Designing a minibinder against human ISG15

Target, the human ubiquitin-like protein ISG15: GWDLTVKMLAGNEFQVSLSSSMSVSELKAQITQKIGVHAFQQRLAVHPSGVALQDRVPLASQGLGPGSTVLLVVDKCDEPLSILVRNNKGRSSTYEVRLTQTVAHLKQQVSGLEGVQDDLFWLTFEGKPLEDQLPLGEYGLKPLSTVFMNLRLRGG

Starting binder, 73 residues: SEADARQDEAAYEEGKAALYEAVAGSNKEEKKVKFKEFLENFRVYLRLRGFSRRRVRAAVKRVRRFAAKVLRE

Co-folded model of the target and the binder:
Amino acid sequence: GWDLTVKMLAGNEFQVSLSSSMSVSELKAQITQKIGVHAFQQRLAVHPSGVALQDRVPLASQGLGPGSTVLLVVDKCDEPLSILVRNNKGRSSTYEVRLTQTVAHLKQQVSGLEGVQDDLFWLTFEGKPLEDQLPLGEYGLKPLSTVFMNLRLRGG
Amino acid sequence: SEADARQDEAAYEEGKAALYEAVAGSNKEEKKVKFKEFLENFRVYLRLRGFSRRRVRAAVKRVRRFAAKVLRE
């Protein structure tokens, strides 16, 4: 496994251990475990060159190895943004959200506007079902992204 | 734009706060060394946040002036 040093703007540092894929995804997961920030809030660069890490490129292919240092920048991602939710009839409504809120919270907002209980529908974005416990930021929503509302069939 | 101006001001405030934290408890000679390293890291920070090179230069210049003020204290 690799031990990497994560350095932050104010000079504080901590170590993370990688034992699996040696990927940016694994690195971000270890940072989440250490300091509690979600992967979508993390911006990483090679230290000291300042070259930003590419998420889909293995760490070794970006010049990193055991004992390397990365600079971490935390983006809070807590400013409000507007998204669209298209209901089952094809009509879109605008919702004000924050990337740090959960899908469950968005479903409550949609439930309130559409008048459908939140357990009677699920949401999708770019074909992917949104999981209630995850924050919206996990799915890469941008201003004016369109999320789709899908009704569940009722069993007897 | 007004959105850019608000973002630039927020970045400057963040930069000032982080600089104070980075040099906390340091003597004057230590601060000089830490300011140099901090400014390099702050440049990378702003680039990662998506600032253009022009906006990065402006923000770094502001924090550099602030750092000079801190050294005189």
């Amino acid at each position: 496994g690799w031990d990497l040093t994560v350095k932050m703007l104010a000079g504080n540092e901590f170590q993370v251990s990688l034992s699996s894929s040696m990927s940016v995804s694994e690195l971000k997961a270890q940072i989440t475990q250490k300091i509690g920030v979600h992967a979508f809030q993390q911006r990483l660069a090679v230290h000291p060159s300042g070259v930003a890490l590419q998420d889909r490129v293995p760490l070794a292919s970006q010049g990193l190895g055991p004992g390397s240092t990365v600079l971490l920048v935390v983006d809070k991602c807590d400013e409000p943004l507007s998204i669209l939710v298209r209901n089952n009839k094809g009509r879109s409504s605008t919702y004000e959200v924050r990337l740090t809120q959960t899908v469950a919270h968005l479903k409550q907002q949609v439930s309130g506007l559409e008048g459908v209980q939140d357990d009677l529908f699920w949401l999708t974005f770019e074909g992917k079902p949104l999981e209630d416990q995850l924050p919206l930021g996990e799915y890469g929503l941008k201003p004016l992204s369109t999320v789709f509302m899908n009704l569940r069939l009722r069993g007897g | 734009s007004e959105a850019d101006a608000r973002q630039d001001e927020a970045a400057y405030e963040e930069g000032k706060a982080a600089l104070y934290e980075a040099v906390a408890g340091s003597n004057k000679e230590e601060k000089k060394v830490k300011f140099k390293e901090f400014l390099e890291n702050f440049r990378v920070y702003l680039r990662l946040r998506g600032f253009s090179r022009r906006r990065v230069r402006a923000a770094v210049k502001r924090v550099r002036r602030f750092a000079a003020k801190v050294l005189r204290e």

The site on the target combines strand residues, including K7, R43, A45, L71 and V73, with loop residues such as L9, A10, H47 and G50. The binder's first helix lies against target L9 and A10, while its second runs from target K7 and L9 across to V73 and R43.

All structures and binding effects described here are computed, and none has been measured. Each candidate is built on the baseline, the best design so far, and compared with it.

1. Problem: Binder E21, in the first helix, rests on target A10. In the second helix, E37 forms a salt bridge with target K7, and N41 only grazes target K7, L9, H47 and L71. What do E21Y, E37L and N41V do together? Solution: They are expected to reduce affinity greatly, and the baseline stays. No reliable bound arrangement emerges. Losing the charge that pairs with K7 may contribute, but the three effects cannot be separated.

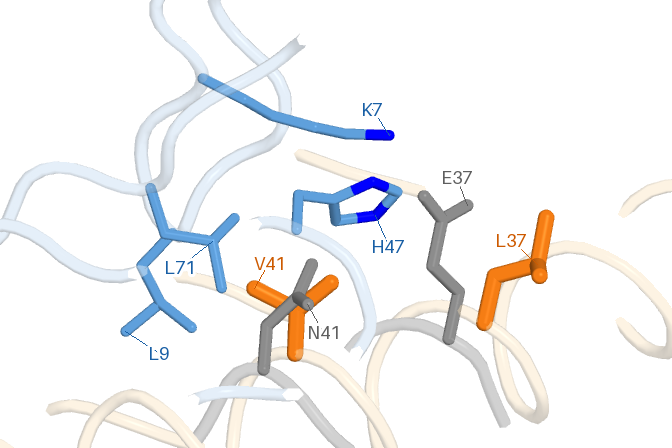
N41V and E37L near target K7, L9, H47 and L71, with old side chains gray, new ones orange and target residues blue. Dashes in these pictures mark polar contacts in a single prediction; the text counts only contacts that most of the models share.

2. Problem: Binder A18, in the first helix, touches target L9. How does the larger side chain of A18L fare? Solution: The substitution is predicted to be harmful and is dropped. Leucine still meets L9, and binder N41 gains contact with target L71, so the contacts do not explain the result. Possibly the helix sits best with a small residue here.

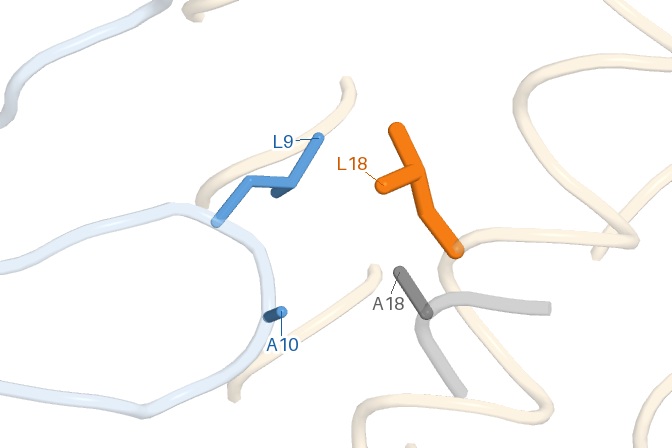
A18L beside target L9 and A10.

3. Problem: Binder F42, in the second helix, also lies against target L9. What follows when F42Y adds a hydroxyl to the ring? Solution: Predicted affinity is about the same, so the baseline stands. Tyrosine keeps the L9 contact, while binder N41 picks up target L71 and binder E21 leaves target A10. The ring seems to do the same job either way.

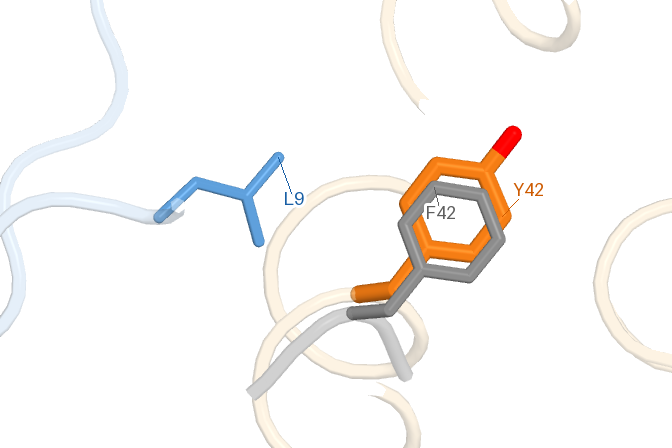
F42Y beside target L9.

4. Problem: What if F42L replaces that ring on target L9 with a branched aliphatic side chain? Solution: This is expected to reduce affinity, and F42 stays. Leucine still touches L9, and binder Y45 even gains contact with target M8 and hydrogen bonds to the backbone of target K7 and M8. Since tyrosine is tolerated, a broad aromatic face may cover L9 better than leucine can.

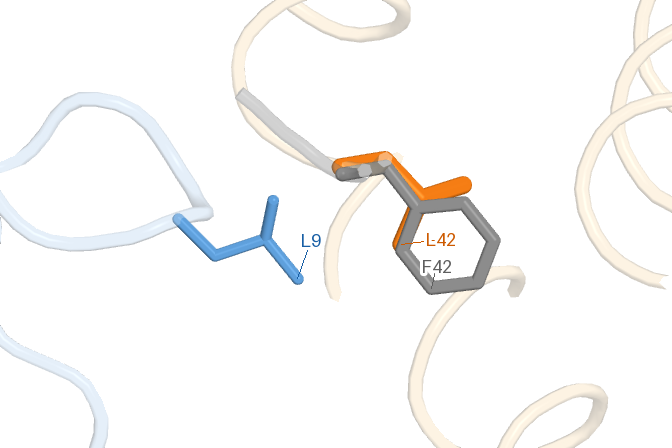
F42L beside target L9.

5. Problem: The binder's R43, in the second helix, has no lasting contact with the target. What does R43K do? Solution: It is predicted to be harmless but no improvement, and is not kept. Lysine likewise stays clear of the target, although binder N41 gains a hydrogen bond to target H47 and contact with L71. Exchanging positive residues outside the interface probably matters little.

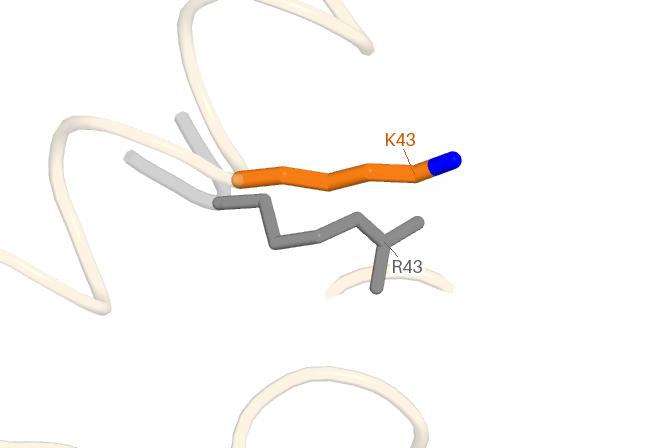
R43K on the binder, with no target residue near enough to be drawn.

6. Problem: Binder E37 pairs with target K7. How does E37D, one methylene shorter, compare? Solution: It is expected to enhance affinity and becomes the baseline. Aspartate preserves the salt bridge, binder E40 now meets target H47 and P48, and binder N41 settles against target L9. The shorter acid may let the helix sit closer while still pairing the charges.

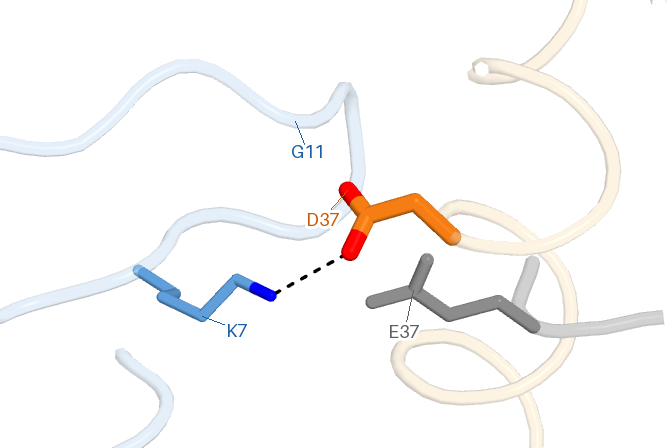
E37D near target K7 and G11.

7. Problem: In this baseline, binder N41 touches target L9 and L71 and hydrogen bonds to target H47. What comes of lengthening its side chain with N41Q? Solution: A large loss of affinity is predicted, and N41 stays. The binder can no longer be placed on the target with confidence. Because the amide is unchanged, the likely issue is reach, with little room for an extra methylene.

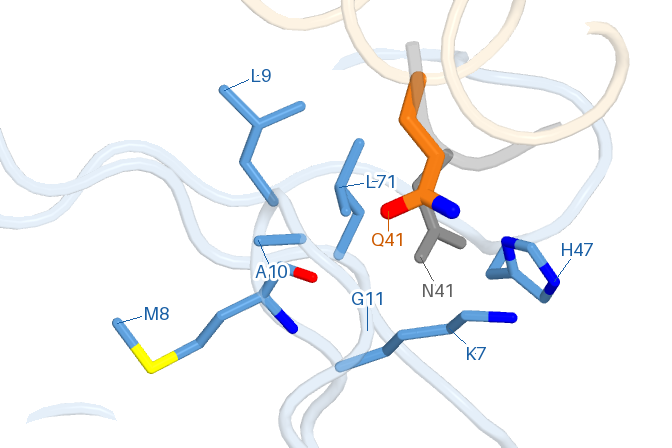
N41Q among target K7, M8, L9, A10, G11, H47 and L71.

8. Problem: Binder Y45, in the second helix, lies on target L9 and V73. What happens when Y45F removes its hydroxyl? Solution: Expected affinity hardly moves, and the baseline is retained. Phenylalanine keeps both contacts. Binder R49 gains a hydrogen bond to the backbone of target V74, while binder D37 loses its salt bridge and E40 leaves target H47 and P48. The hydroxyl appears dispensable on this nonpolar patch.

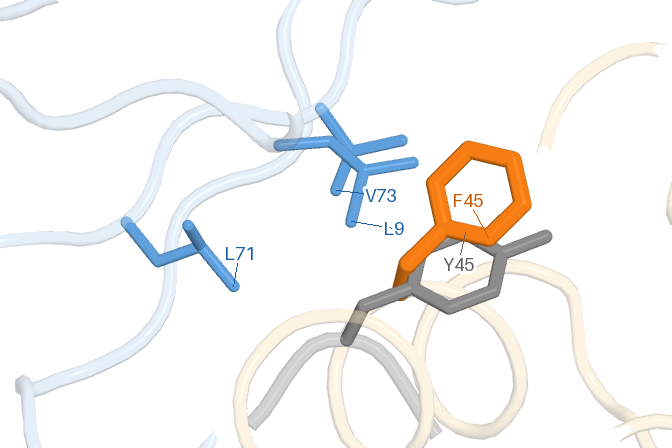
Y45F near target L9, L71 and V73.

9. Problem: Binder V44, in the second helix, contacts target P48, G50 and L71, whereas Y12 in the first helix and A58 in the third have no steady partner on the target. How do Y12W, V44T and A58K fare together? Solution: The prediction is that they are probably harmful, and none is kept. W12 and K58 remain off the target, and T44 holds G50 and L71 but not P48. Binder A18 loses target A10, and E40 loses target H47 and P48. Threonine's hydroxyl may suit this nonpolar spot poorly, though its effect is not isolated.

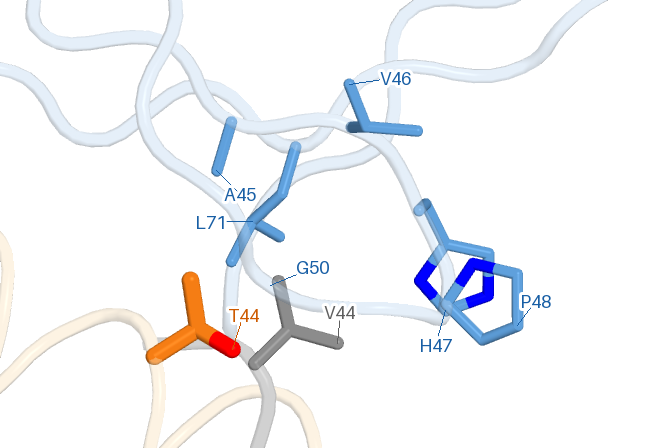
V44T near target A45, V46, H47, P48, G50 and L71.

10. Problem: What does N41Y do by putting an aromatic ring where the binder's asparagine meets target L9, H47 and L71? Solution: It is expected to reduce affinity sharply and is set aside. Tyrosine touches target K7, M8, L9, L71 and V73 and hydrogen bonds to the backbone of L9 and L72. However, binder D37 loses its salt bridge, A18 leaves target A10, and E40 leaves target H47. As with glutamine, extra bulk may displace the surrounding interface, however well connected the new residue looks.

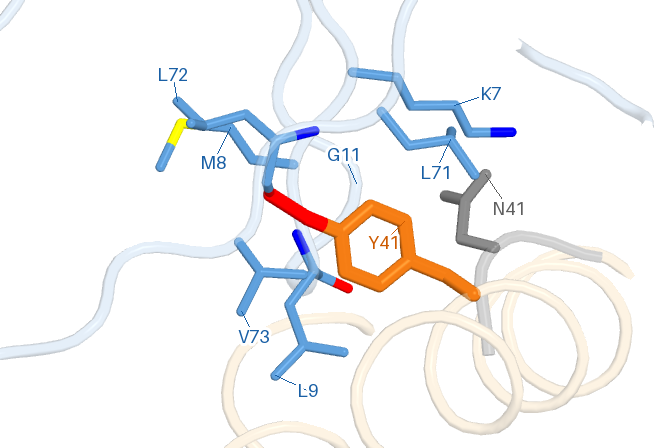
N41Y among target K7, M8, L9, G11, L71, L72 and V73.

11. Problem: Binder A18 touches target L9 and A10, E21 touches target A10, and D37 pairs with target K7. What results from making all three aromatic with A18F, E21Y and D37W? Solution: The combination is predicted to be very harmful, leaving the baseline in place. No dependable binding pose is found. Crowding at the target loop and loss of the acid are both plausible causes, but no single substitution can be blamed.

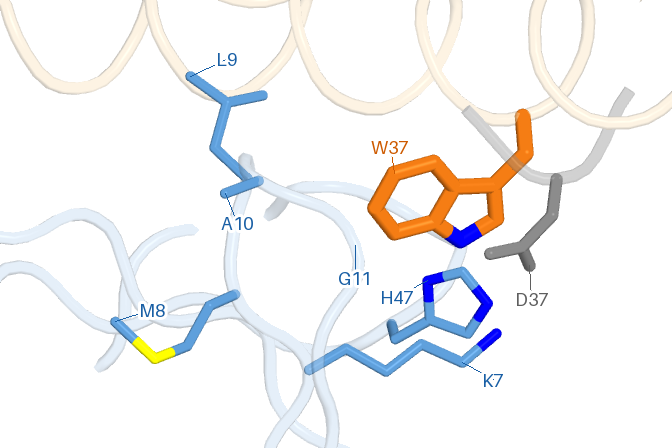
D37W near target K7, M8, L9, A10, G11 and H47.

12. Problem: Binder A22, in the first helix, sits against target A10. What is the effect of A22L? Solution: It probably reduces predicted affinity and is not carried forward. Leucine still touches A10, and binder R49 gains target V73, but the D37 salt bridge disappears, as do the contacts of binder E40 with target H47 and P48. A larger residue here may tilt the binder.

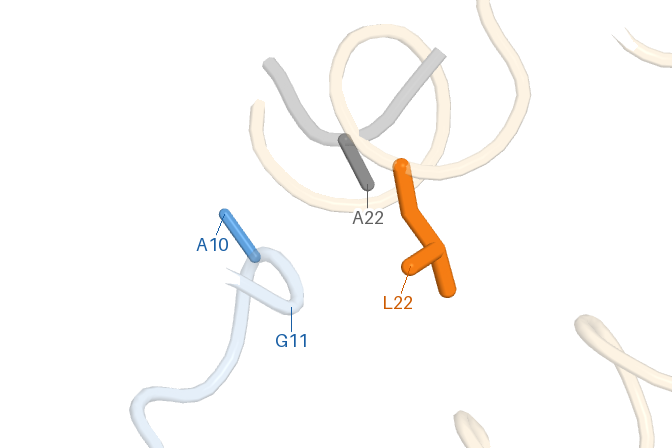
A22L beside target A10 and G11.

13. Problem: Binder F38, in the second helix, rests on target L9. How does the much smaller side chain of F38V fare? Solution: It is predicted to be helpful, and this candidate becomes the baseline. Valine contacts target A10 instead. Binder N41 now touches target K7 and hydrogen bonds to the backbone of M8 and L9, although binder E40 loses target P48 and Y45 loses target L9. Removing the ring plausibly lets the target backbone approach the asparagine.

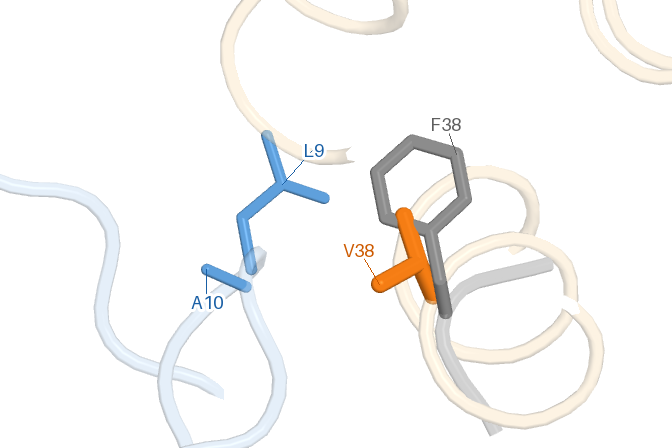
F38V beside target L9 and A10.

14. Problem: Binder Y45 now touches only target V73, while K28 and F35, also in the second helix, make no steady target contact. What do K28Y, F35A and Y45M do together? Solution: They are expected to enhance affinity, and all three enter the baseline. M45 reaches both target L9 and V73, while Y28 and A35 stay off the target. Binder V44 gains target G50, the backbone of binder L48 hydrogen bonds to target R43, and binder R49 bonds to the backbone of target V74. Binder E40 loses target H47, and N41 loses its K7 contact and H47 hydrogen bond. Flexible methionine may fit the patch better, but this candidate alone cannot assign the credit.

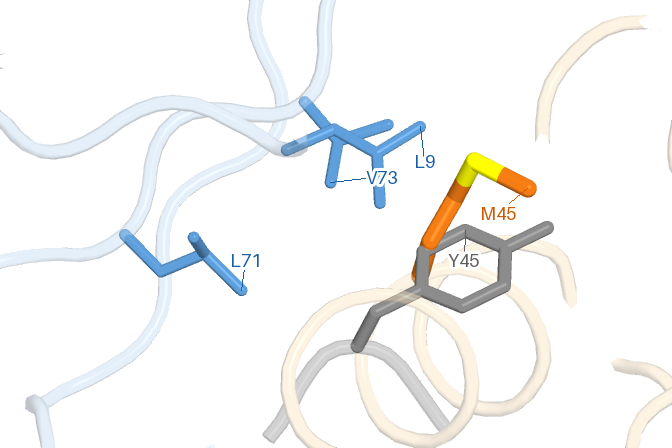
Y45M near target L9, L71 and V73.

15. Problem: Binder M45 spans target L9 and V73. What happens when M45F puts a ring there? Solution: Affinity is predicted to fall, so methionine stays. Phenylalanine touches the same residues, but binder R49 loses contact with target R43. Given that phenylalanine and tyrosine fare alike in candidate 8, this suggests that a flexible chain suits the patch better than either rigid ring.

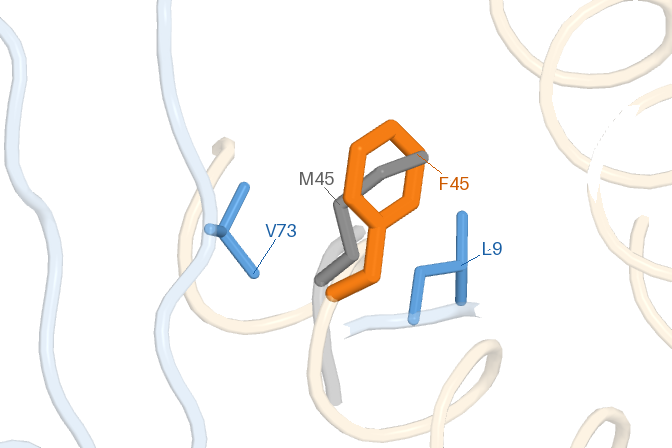
M45F beside target L9 and V73.

16. Problem: Binder V38 touches target A10. How does V38I, one carbon larger, compare? Solution: The substitution is predicted to be harmless, with no clear gain, and valine remains. Isoleucine keeps the A10 contact, while target L9 gains binder E14 and loses F42. The position seems to accept either branched residue, both being smaller than phenylalanine.

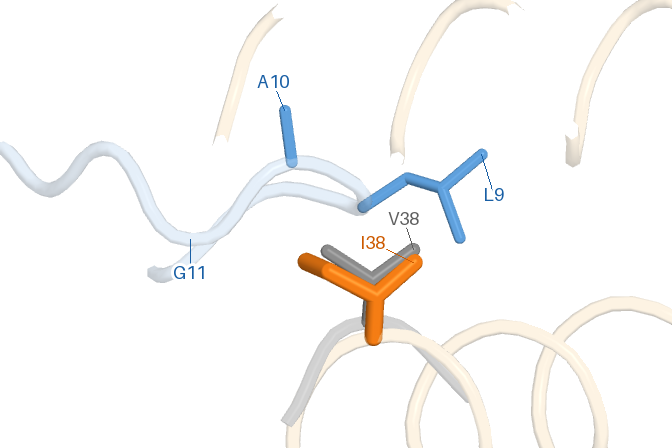
V38I near target L9, A10 and G11.

17. Problem: Binder V44 lies against target G50 and L71. What follows from trimming it with V44A? Solution: This is expected to reduce affinity, and the baseline holds. Alanine scarcely reaches either residue. Target R43 also loses its hydrogen bond to the backbone of binder L48 and its contact with binder R49. Separating those two arginines apparently does not make up for the lost packing, which may steady this end of the helix.

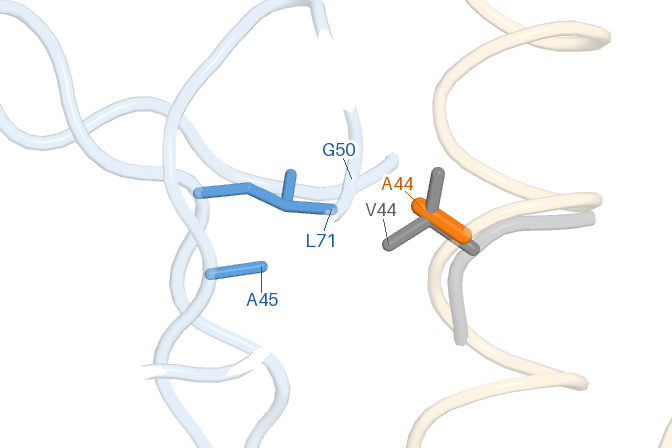
V44A near target A45, G50 and L71.

The best design overall is candidate 14, which carries K28Y, F35A, E37D, F38V and Y45M. It is expected to have far better affinity than the start, and its interface is predicted with confidence.

Final binder: SEADARQDEAAYEEGKAALYEAVAGSNYEEKKVKAKDVLENFRVMLRLRGFSRRRVRAAVKRVRRFAAKVLRE

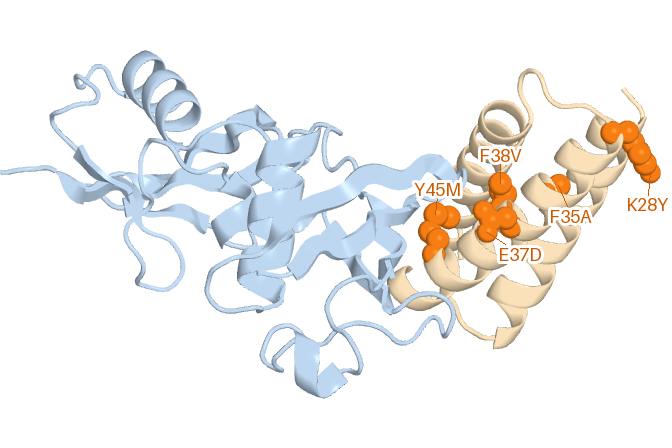
The whole final complex, with the target pale blue, the binder pale orange and side chains that differ from the start as orange spheres.

The predictions favor a binder that fits closely around target L9 and A10. That means alanine at binder positions 18 and 22, valine or isoleucine at 38, and an aromatic ring at 42. At 37 they favor an acid facing target K7, preferably aspartate, and at 41 an asparagine that can hydrogen bond to the backbone of target L9.

Farther along the second helix, they favor valine at 44 against target G50 and L71, and methionine at 45 across target L9 and V73. Binder L48 covers target R43, L44, A45, A52 and V73, and binder R49 bonds to the backbone of target V74 and forms a salt bridge with D75, though neither position is varied. The changes to avoid, on these predictions, are added bulk at 18, 41 and probably 22, leucine in place of the ring at 42, alanine at 44, and phenylalanine at 38 or 45.